# Recognition of a DUF2000 protein by a designed nanobody

The target was a DUF2000 domain-containing protein from Alphaproteobacteria. The site lay across two helical segments and the loops that follow them, where a small nonpolar patch is bordered by charged side chains.

Target sequence: MPDTTADKPTILIRDDLPTGVKANIGAVLGMSLGHLRPGFIGPDIKDAEGTRFPGITTMPIPVLGVSAERMGQVFEAAGDLPIRVPFTRTALEAKDYTAYQSRVGSESRHEILGLLLCGPRKAVSRLCGHLPLLR

Starting nanobody: QVQLVESGGGLVQAEGSLRLSCLVSGDISDFLIIGWYRQAPGKQREFVARIKFTGSIKYADSVRGRFTISKDNSKKTLYLQMGSLQPEDTAVYYCRLIALEEYWGQGTQVTVSS

The two are predicted to dock like this:
């Protein structure tokens, strides 16, 4: 039986992108993770003076760098994970979500720039445990 | 590094059967995807069947129910059992492995006569 208590999130980002694009992709995929796994968000807390710190993730979310070719391979291999969210060149370039929907609906091949994976620790490790942290 | 060698192709009559083999010269235990593709004359290479490291198996719609993919880790061999063969199955069949890198074999010809 899979051990869902060991589910691990990981974000993969193409290492050949400008820093601001990398950061944006990470933020966008983090939003998807928060929606798909709201239980990862911890409770609100207060500091010693009562200032409220709204909850953030309770799970570490490694962000790994990957080549264009390997990203495609990992995406293909990861299709059985409970969470596999790609961020494509189409998503980056579309002027709005409606344009994004239309273009994706007419495409069968995608250039993947970022990838959110979440699932059993062993599966995630097999897919991307050898990849370095994003630089 | 890793080499893939296909065998078992040949000429067979329609409704006949063949078993293709793909011998892997390397460790197959760390694969992510291993499978079969084919290319008919004048057409693009197309997916036939694959096994993922999770054990998940997928077939192209055109071969579902007629072909069976399997592997034997001890023999480092991937198989494709092809049954109810039709002339449309005529193609060069290629073994594909994704592990640390992507590897392809040289292909084996399958010809199905009417």
């Amino acid at each position: 039986m899979p051990d869902t208590t060991a589910d691990k999130p990981t974000i993969l980002i193409r290492d050949d992108l400008p820093t601001g694009v990398k950061a944006n992709i990470g933020a966008v995929l983090g939003m998807s993770l928060g929606h798909l796994r709201p239980g990862f968000i911890g409770p609100d807390i207060k500091d010693a003076e009562g200032t409220r710190f709204p909850g953030i993730t309770t799970m570490p979310i490694p962000v790994l760098g990957v080549s264009a070719e390997r990203m495609g391979q990992v995406f293909e291999a990861a299709g059985d994970l409970p969470i596999r969210v790609p961020f494509t060149r189409t998503a980056l370039e579309a002027k709005d979500y409606t344009a994004y929907q239309s273009r994706v609906g007419s495409e069968s091949r995608h250039e993947i720039l970022g990838l959110l994976l979440c699932g059993p620790r062993k599966a995630v490790s097999r897919l991307c445990g050898h990849l370095p942290l994003l630089r | 590094q890793v080499q893939l060698v296909e065998s078992g192709g040949g000429l067979v009559q329609a409704e006949g059967s063949l078993r293709l083999s793909c011998l892997v010269s390397g460790d197959i235990s760390d694969f992510l995807i291993i499978g079969w593709y084919r290319q008919a004359p004048g057409k693009q290479r197309e997916f036939v069947a694959r096994i993922k490291f999770t054990g998940s198996i997928k077939y192209a719609d055109s071969v579902r129910g007629r072909f069976t993919i399997s592997k034997d880790n001890s023999k480092k061999t991937l198989y494709l059992q092809m049954g109810s063969l039709q002339p449309e199955d005529t193609a060069v069949y290629y073994c594909r492995l994704i592990a640390l890198e992507e590897y392809w074999g040289q292909g084996t010809q399958v010809t199905v006569s009417s």

Binding was never measured, and every structure and outcome described here is a computed prediction. Residues are numbered sequentially along each chain, not by an antibody scheme.

In the starting complex, the nanobody's Leu32 (CDR1) and Phe53 (CDR2) together covered target Ala77, Ala123, Arg126 and Leu127, while its Ile33 lay against target Glu76 and Ala77. Among the surrounding polar contacts, binder Arg96 (CDR3) formed a salt bridge with target Glu76, and binder Thr54 hydrogen-bonded to target Asp80. All mutations were made in the nanobody, and each trial was compared with the baseline, the best design up to that point.

## 1. Asp30→Trp/Ile33→Phe

The CDR1 pair Asp30→Trp/Ile33→Phe was predicted to be deleterious and was discarded. Asp30 had only grazed target Arg126, whereas Ile33 had rested on target Glu76 and Ala77. The variant could not be placed reliably on the target, so its contacts were unknown. A phenyl ring may have been too bulky at position 33, though the tryptophan could also have contributed.

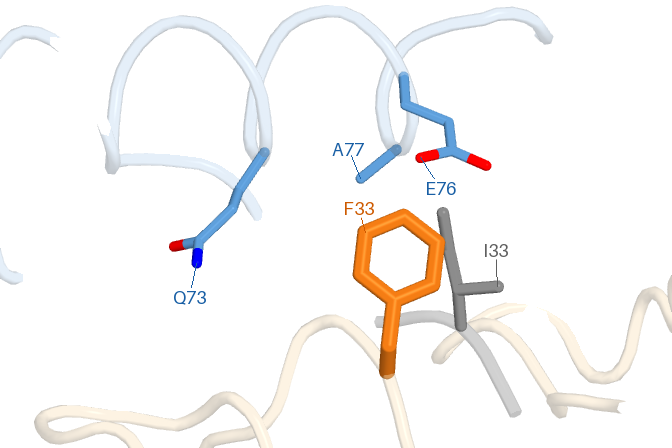
Ile33→Phe, with the old side chain in gray, the new one in orange, and target Gln73, Glu76 and Ala77 in blue. Only one of the repeated predictions is pictured each time, with dashes for its possible hydrogen bonds; the text follows the consensus of the predictions, so the two can differ.

## 2. Leu32→Tyr/Leu100→Pro

Predicted affinity fell with Leu32→Tyr/Leu100→Pro, and the baseline stood. Leu32 had nestled among target Ala77, Arg126 and Leu127, while Leu100 in CDR3 had scarcely reached target Arg70. No dependable binding geometry emerged. Tyrosine may have crowded the nonpolar patch, and proline, which restricts the backbone, may have distorted CDR3.

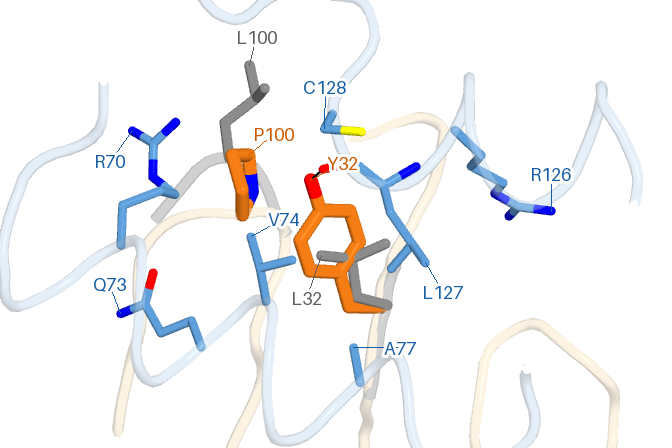
Leu32→Tyr/Leu100→Pro, with target residues including Arg70, Ala77, Arg126 and Leu127.

## 3. Ile33→Glu/Leu100→Phe

With Ile33→Glu/Leu100→Phe, computed binding went down, and neither mutation was kept. The arrangement of the complex became uncertain. In the baseline geometry, glutamate would have replaced a nonpolar contact with a negative charge beside target Glu76, a plausible source of repulsion. Leu100 had little contact to lose, and the effect of phenylalanine there could not be separated.

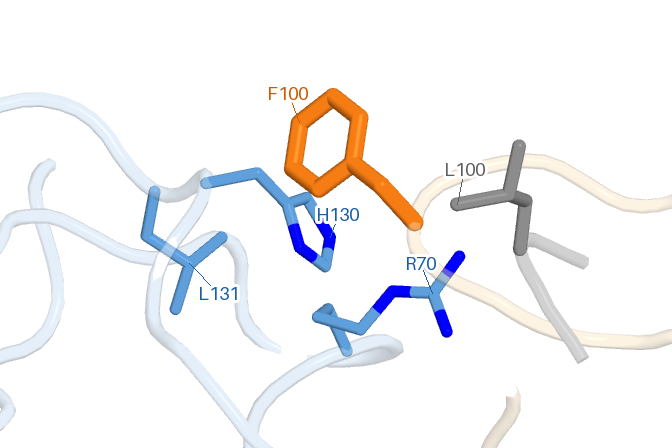
Leu100→Phe near target Arg70, His130 and Leu131.

## 4. Asp30→Thr/Leu32→Phe

Asp30→Thr/Leu32→Phe gave weaker predicted binding and was set aside. Its orientation on the target was too doubtful to assign contacts. Asp30 had been peripheral, so the more likely cause was the loss of leucine's fit against target Ala77, Arg126 and Leu127. Phenylalanine lacks the hydroxyl of the tyrosine in trial 2, which suggested that the ring itself might be poorly accommodated.

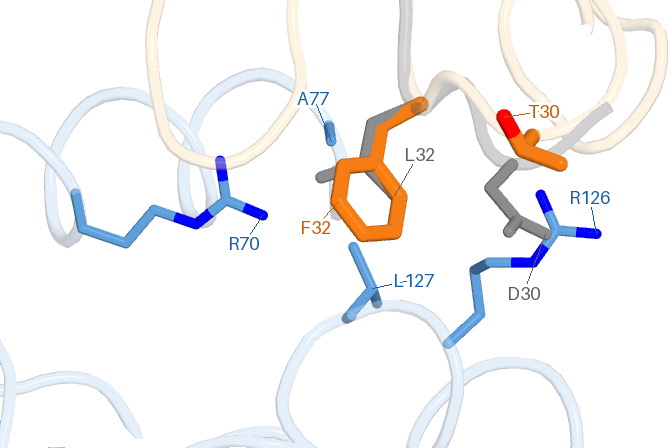
Asp30→Thr/Leu32→Phe, superimposed on the earlier design's pose, with target Arg70, Ala77, Arg126 and Leu127.

## 5. Lys52→Asp/Ser56→Arg

In CDR2, Lys52→Asp/Ser56→Arg was predicted to be deleterious, leaving the starting design as the baseline. Lys52 had donated a hydrogen bond to the backbone of target Glu76, and Ser56 had lightly brushed target Asp80. The variant had no well-defined docking position. Aspartate may have been repelled by this acidic stretch, and arginine, although complementary in charge, may have been too long for position 56.

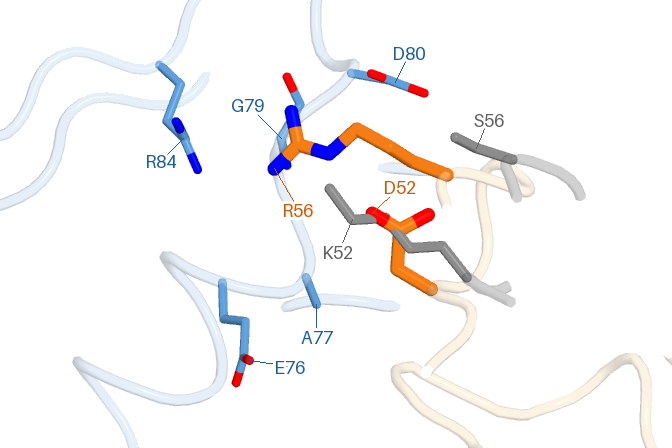
Lys52→Asp/Ser56→Arg beside target Glu76, Ala77, Gly79, Asp80 and Arg84.

## 6. Ser56→Thr/Leu100→Arg

Predicted affinity rose sharply with Ser56→Thr/Leu100→Arg, which became the baseline. Where serine had hardly met target Asp80, Thr56 formed a hydrogen bond to it. Where leucine had skimmed target Arg70, Arg100 lay against target His130 and hydrogen-bonded to it.

Threonine's branching may have held its hydroxyl toward the carboxylate, while arginine offered reach and a flat, hydrogen-bonding tip. Both marginal positions had joined the interface, so neither mutation could take sole credit.

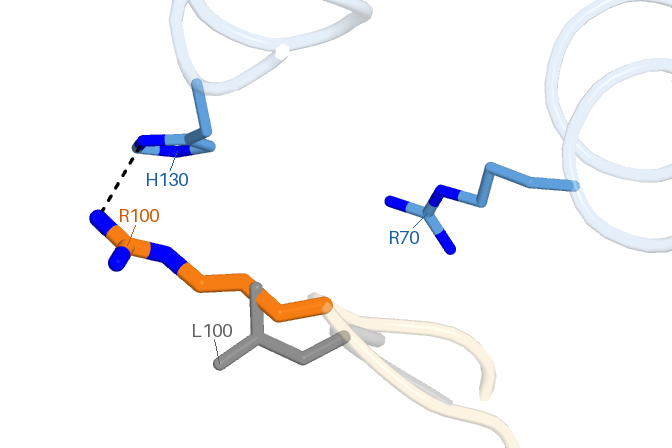
Leu100→Arg with target Arg70 and His130.

## 7. Ala99→Trp/Arg100→Gln

Ala99→Trp/Arg100→Gln lowered computed binding and was not retained. Trp99 kept alanine's main-chain hydrogen bond to target Arg70, but its ring added no contact. Gln100 lost the hold on target His130 and only skirted Arg70, perhaps because it is shorter than arginine. That loss apparently outweighed new packing between binder Thr56 and target Asp80.

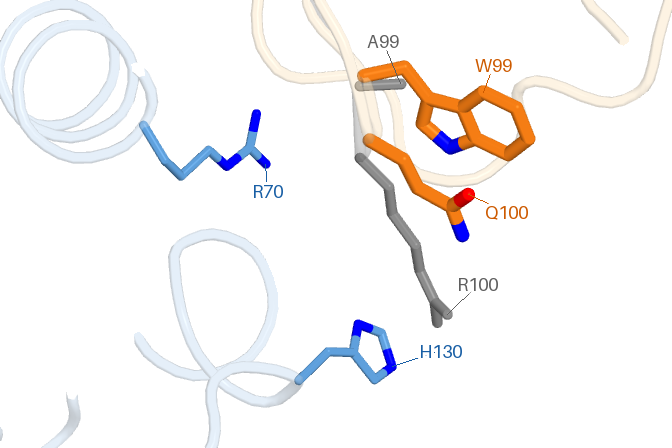
Ala99→Trp/Arg100→Gln with target Arg70 and His130.

## 8. Phe53→Ile/Arg100→Tyr

Predicted binding was far weaker for Phe53→Ile/Arg100→Tyr, and the baseline was unchanged. Phe53 had covered target Ala123, Arg126 and Leu127, and Arg100 had engaged target His130. Without a trustworthy structure for the variant, the cause could only be inferred. Isoleucine offers less surface than a phenyl ring, and tyrosine may not have reproduced arginine's reach and bonding geometry.

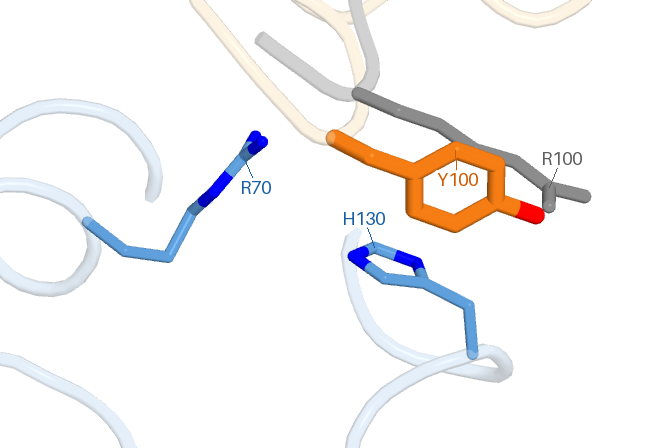
Arg100→Tyr near target Arg70 and His130.

## 9. Ile33→Val/Ala99→Pro

Ile33→Val/Ala99→Pro was predicted to be strongly deleterious and was dropped. The prediction did not settle on a clear complex. Valine shortened a side chain that had touched target Glu76 and Ala77. Proline constrained the backbone just where Ala99 had hydrogen-bonded to target Arg70, and may have turned the loop away. Either change, or both, could have been responsible.

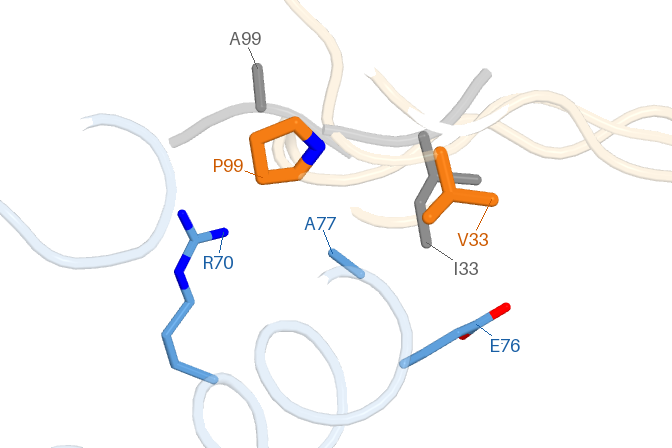
Ile33→Val/Ala99→Pro with target Arg70, Glu76 and Ala77.

## 10. Phe31→Trp/Ile98→Val

Computed binding went up with Phe31→Trp/Ile98→Val, and both mutations were carried forward. In CDR1, Trp31 made the same main-chain hydrogen bond to target Arg126 as phenylalanine had. In CDR3, Val98 rested on target Gln73 as isoleucine had. Elsewhere, a hydrogen bond from the backbone of binder Ser29 to target Arg126 disappeared. These contacts did not explain the gain.

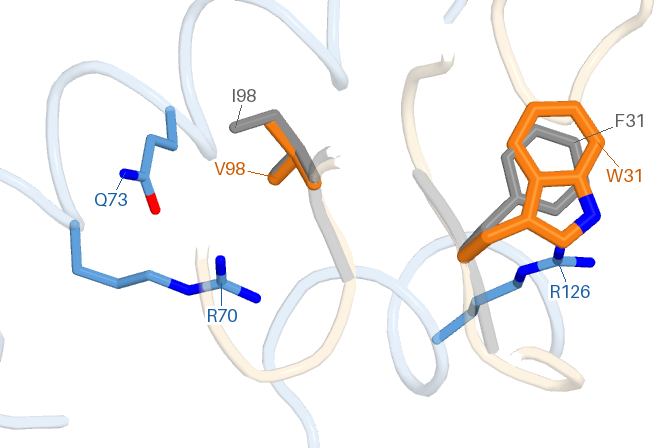
Phe31→Trp/Ile98→Val with target Arg70, Gln73 and Arg126.

## 11. Phe53→Val/Arg96→His

With Phe53→Val/Arg96→His, predicted affinity fell steeply, and the pair was rejected. No credible placement was obtained. Valine was probably too small to span target Ala123, Arg126 and Leu127 as phenylalanine had, echoing the isoleucine of trial 8. Histidine, shorter than arginine and mostly uncharged at neutral pH, was also unlikely to sustain the salt bridge to target Glu76.

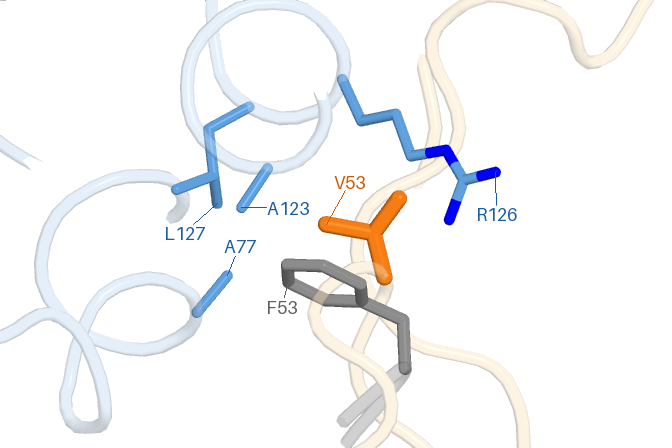
Phe53→Val beside target Ala77, Ala123, Arg126 and Leu127.

## 12. Ile33→Val/Arg96→Ser

Ile33→Val/Arg96→Ser made predicted binding much weaker, so the baseline held. Val33 still touched target Ala77 but no longer reached Glu76. Ser96 lost arginine's salt bridge to that same glutamate and found no lasting partner. Both mutations thus withdrew from Glu76, suggesting that it was an important anchor, though their shares of the loss were unresolved.

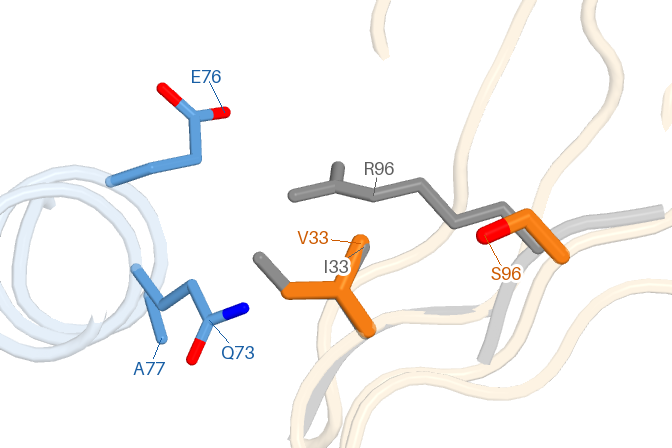
Ile33→Val/Arg96→Ser with target Gln73, Glu76 and Ala77.

## 13. Lys52→Leu/Phe53→Trp

Lys52→Leu/Phe53→Trp was predicted to be beneficial and became the baseline. Lys52 had by then lost its original hydrogen bond, and both it and the new leucine made only glancing contact with target Glu76, Ala77, Gly79 and Asp80. Trp53 preserved the packing on target Ala123, Arg126 and Leu127 and added a hydrogen bond to the backbone of Ala77. Binder Arg50 also gained a salt bridge to target Glu76.

An indole combines a broad nonpolar face with an NH donor, which plausibly suited a hydrophobic patch edged by a carbonyl. Removing the lysine's charge may also have let Arg50 approach, so the benefit could not be assigned to tryptophan alone.

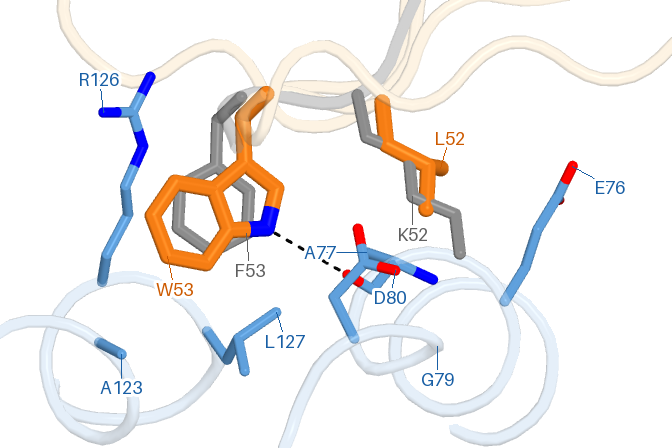
Lys52→Leu/Phe53→Trp with target residues including Glu76, Ala77, Asp80, Ala123, Arg126 and Leu127.

## 14. Leu32→Ile/Ala99→Leu

Computed binding went down with Leu32→Ile/Ala99→Leu, which was not adopted. Ile32 stayed against target Ala77 and Leu127 but lost leucine's contact with Arg126. Leu99 merely kept the main-chain bond to target Arg70, and binder Ser29 regained its backbone bond to target Arg126 without rescuing the variant. Since leucine and isoleucine are isomers, shape as well as size appeared to matter at position 32.

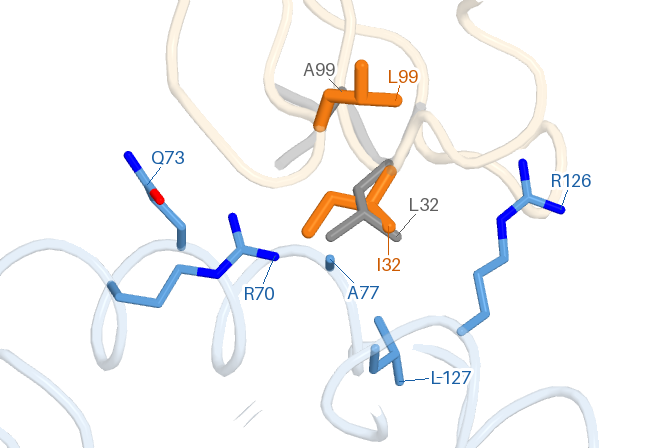
Leu32→Ile/Ala99→Leu with target Arg70, Gln73, Ala77, Arg126 and Leu127.

## 15. Arg50→Tyr/Glu102→Phe

Predicted affinity fell with Arg50→Tyr/Glu102→Phe, and the baseline was retained. In CDR3, Glu102 had sat near the like-charged target Glu69, whereas Phe102 lay against target Glu69, Arg70 and Gln73. In CDR2, Tyr50 replaced the salt bridge to target Glu76 with a hydrogen bond.

The surrounding network also shifted. Binder Arg96 switched its salt bridge from target Glu76 to Glu69, binder Ile33 lost contact with Glu76, and binder Lys58 paired with Glu76 instead. The disturbance around this glutamate may have cost more than the new packing and relief of repulsion returned.

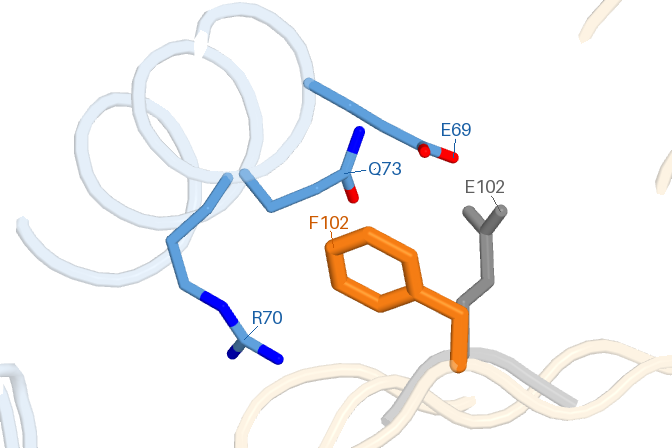
Glu102→Phe beside target Glu69, Arg70 and Gln73.

## The resulting design

The best design came from trial 13, and its predicted binding was far stronger than that of the starting nanobody. It carried Phe31→Trp/Lys52→Leu/Phe53→Trp/Ser56→Thr/Ile98→Val/Leu100→Arg, and its interface was modelled with confidence.

Final nanobody: QVQLVESGGGLVQAEGSLRLSCLVSGDISDWLIIGWYRQAPGKQREFVARILWTGTIKYADSVRGRFTISKDNSKKTLYLQMGSLQPEDTAVYYCRLVAREEYWGQGTQVTVSS

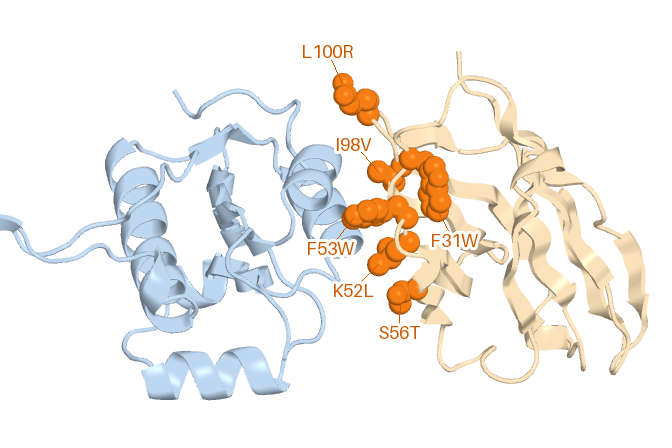
The whole final complex, with the target in pale blue, the nanobody in pale orange, and side chains that differ from the start as orange spheres.

## What the target wants from a binder

Because mutations came in pairs, preferences at single positions remained inferences. On the target patch formed by Ala77, Ala123, Arg126 and Leu127, the predictions favored leucine at binder position 32 and a large aromatic residue at 53, where tryptophan could also bond to the target backbone. Around target Glu76, they favored isoleucine at binder position 33 and arginines at 50 and 96.

At the rim, the favored design presented threonines at 54 and 56 to target Asp80, and arginine at 100 to target His130, although only the packing of that arginine persisted in the final model. Binder positions 31 and 99 bonded through their backbones, with tryptophan accommodated at 31 and alanine preferred at 99. Valine at 98 sufficed against target Gln73.

The predictions disfavored variants with aromatic or β-branched residues at 32, a larger, smaller or acidic residue at 33, aspartate at 52, small aliphatic residues at 53, proline at 99 or 100, or a replacement for arginine at 96 or 100. Overall, they favored preserving the close nonpolar fit and the network around target Glu76 while adding polar contacts at the edges.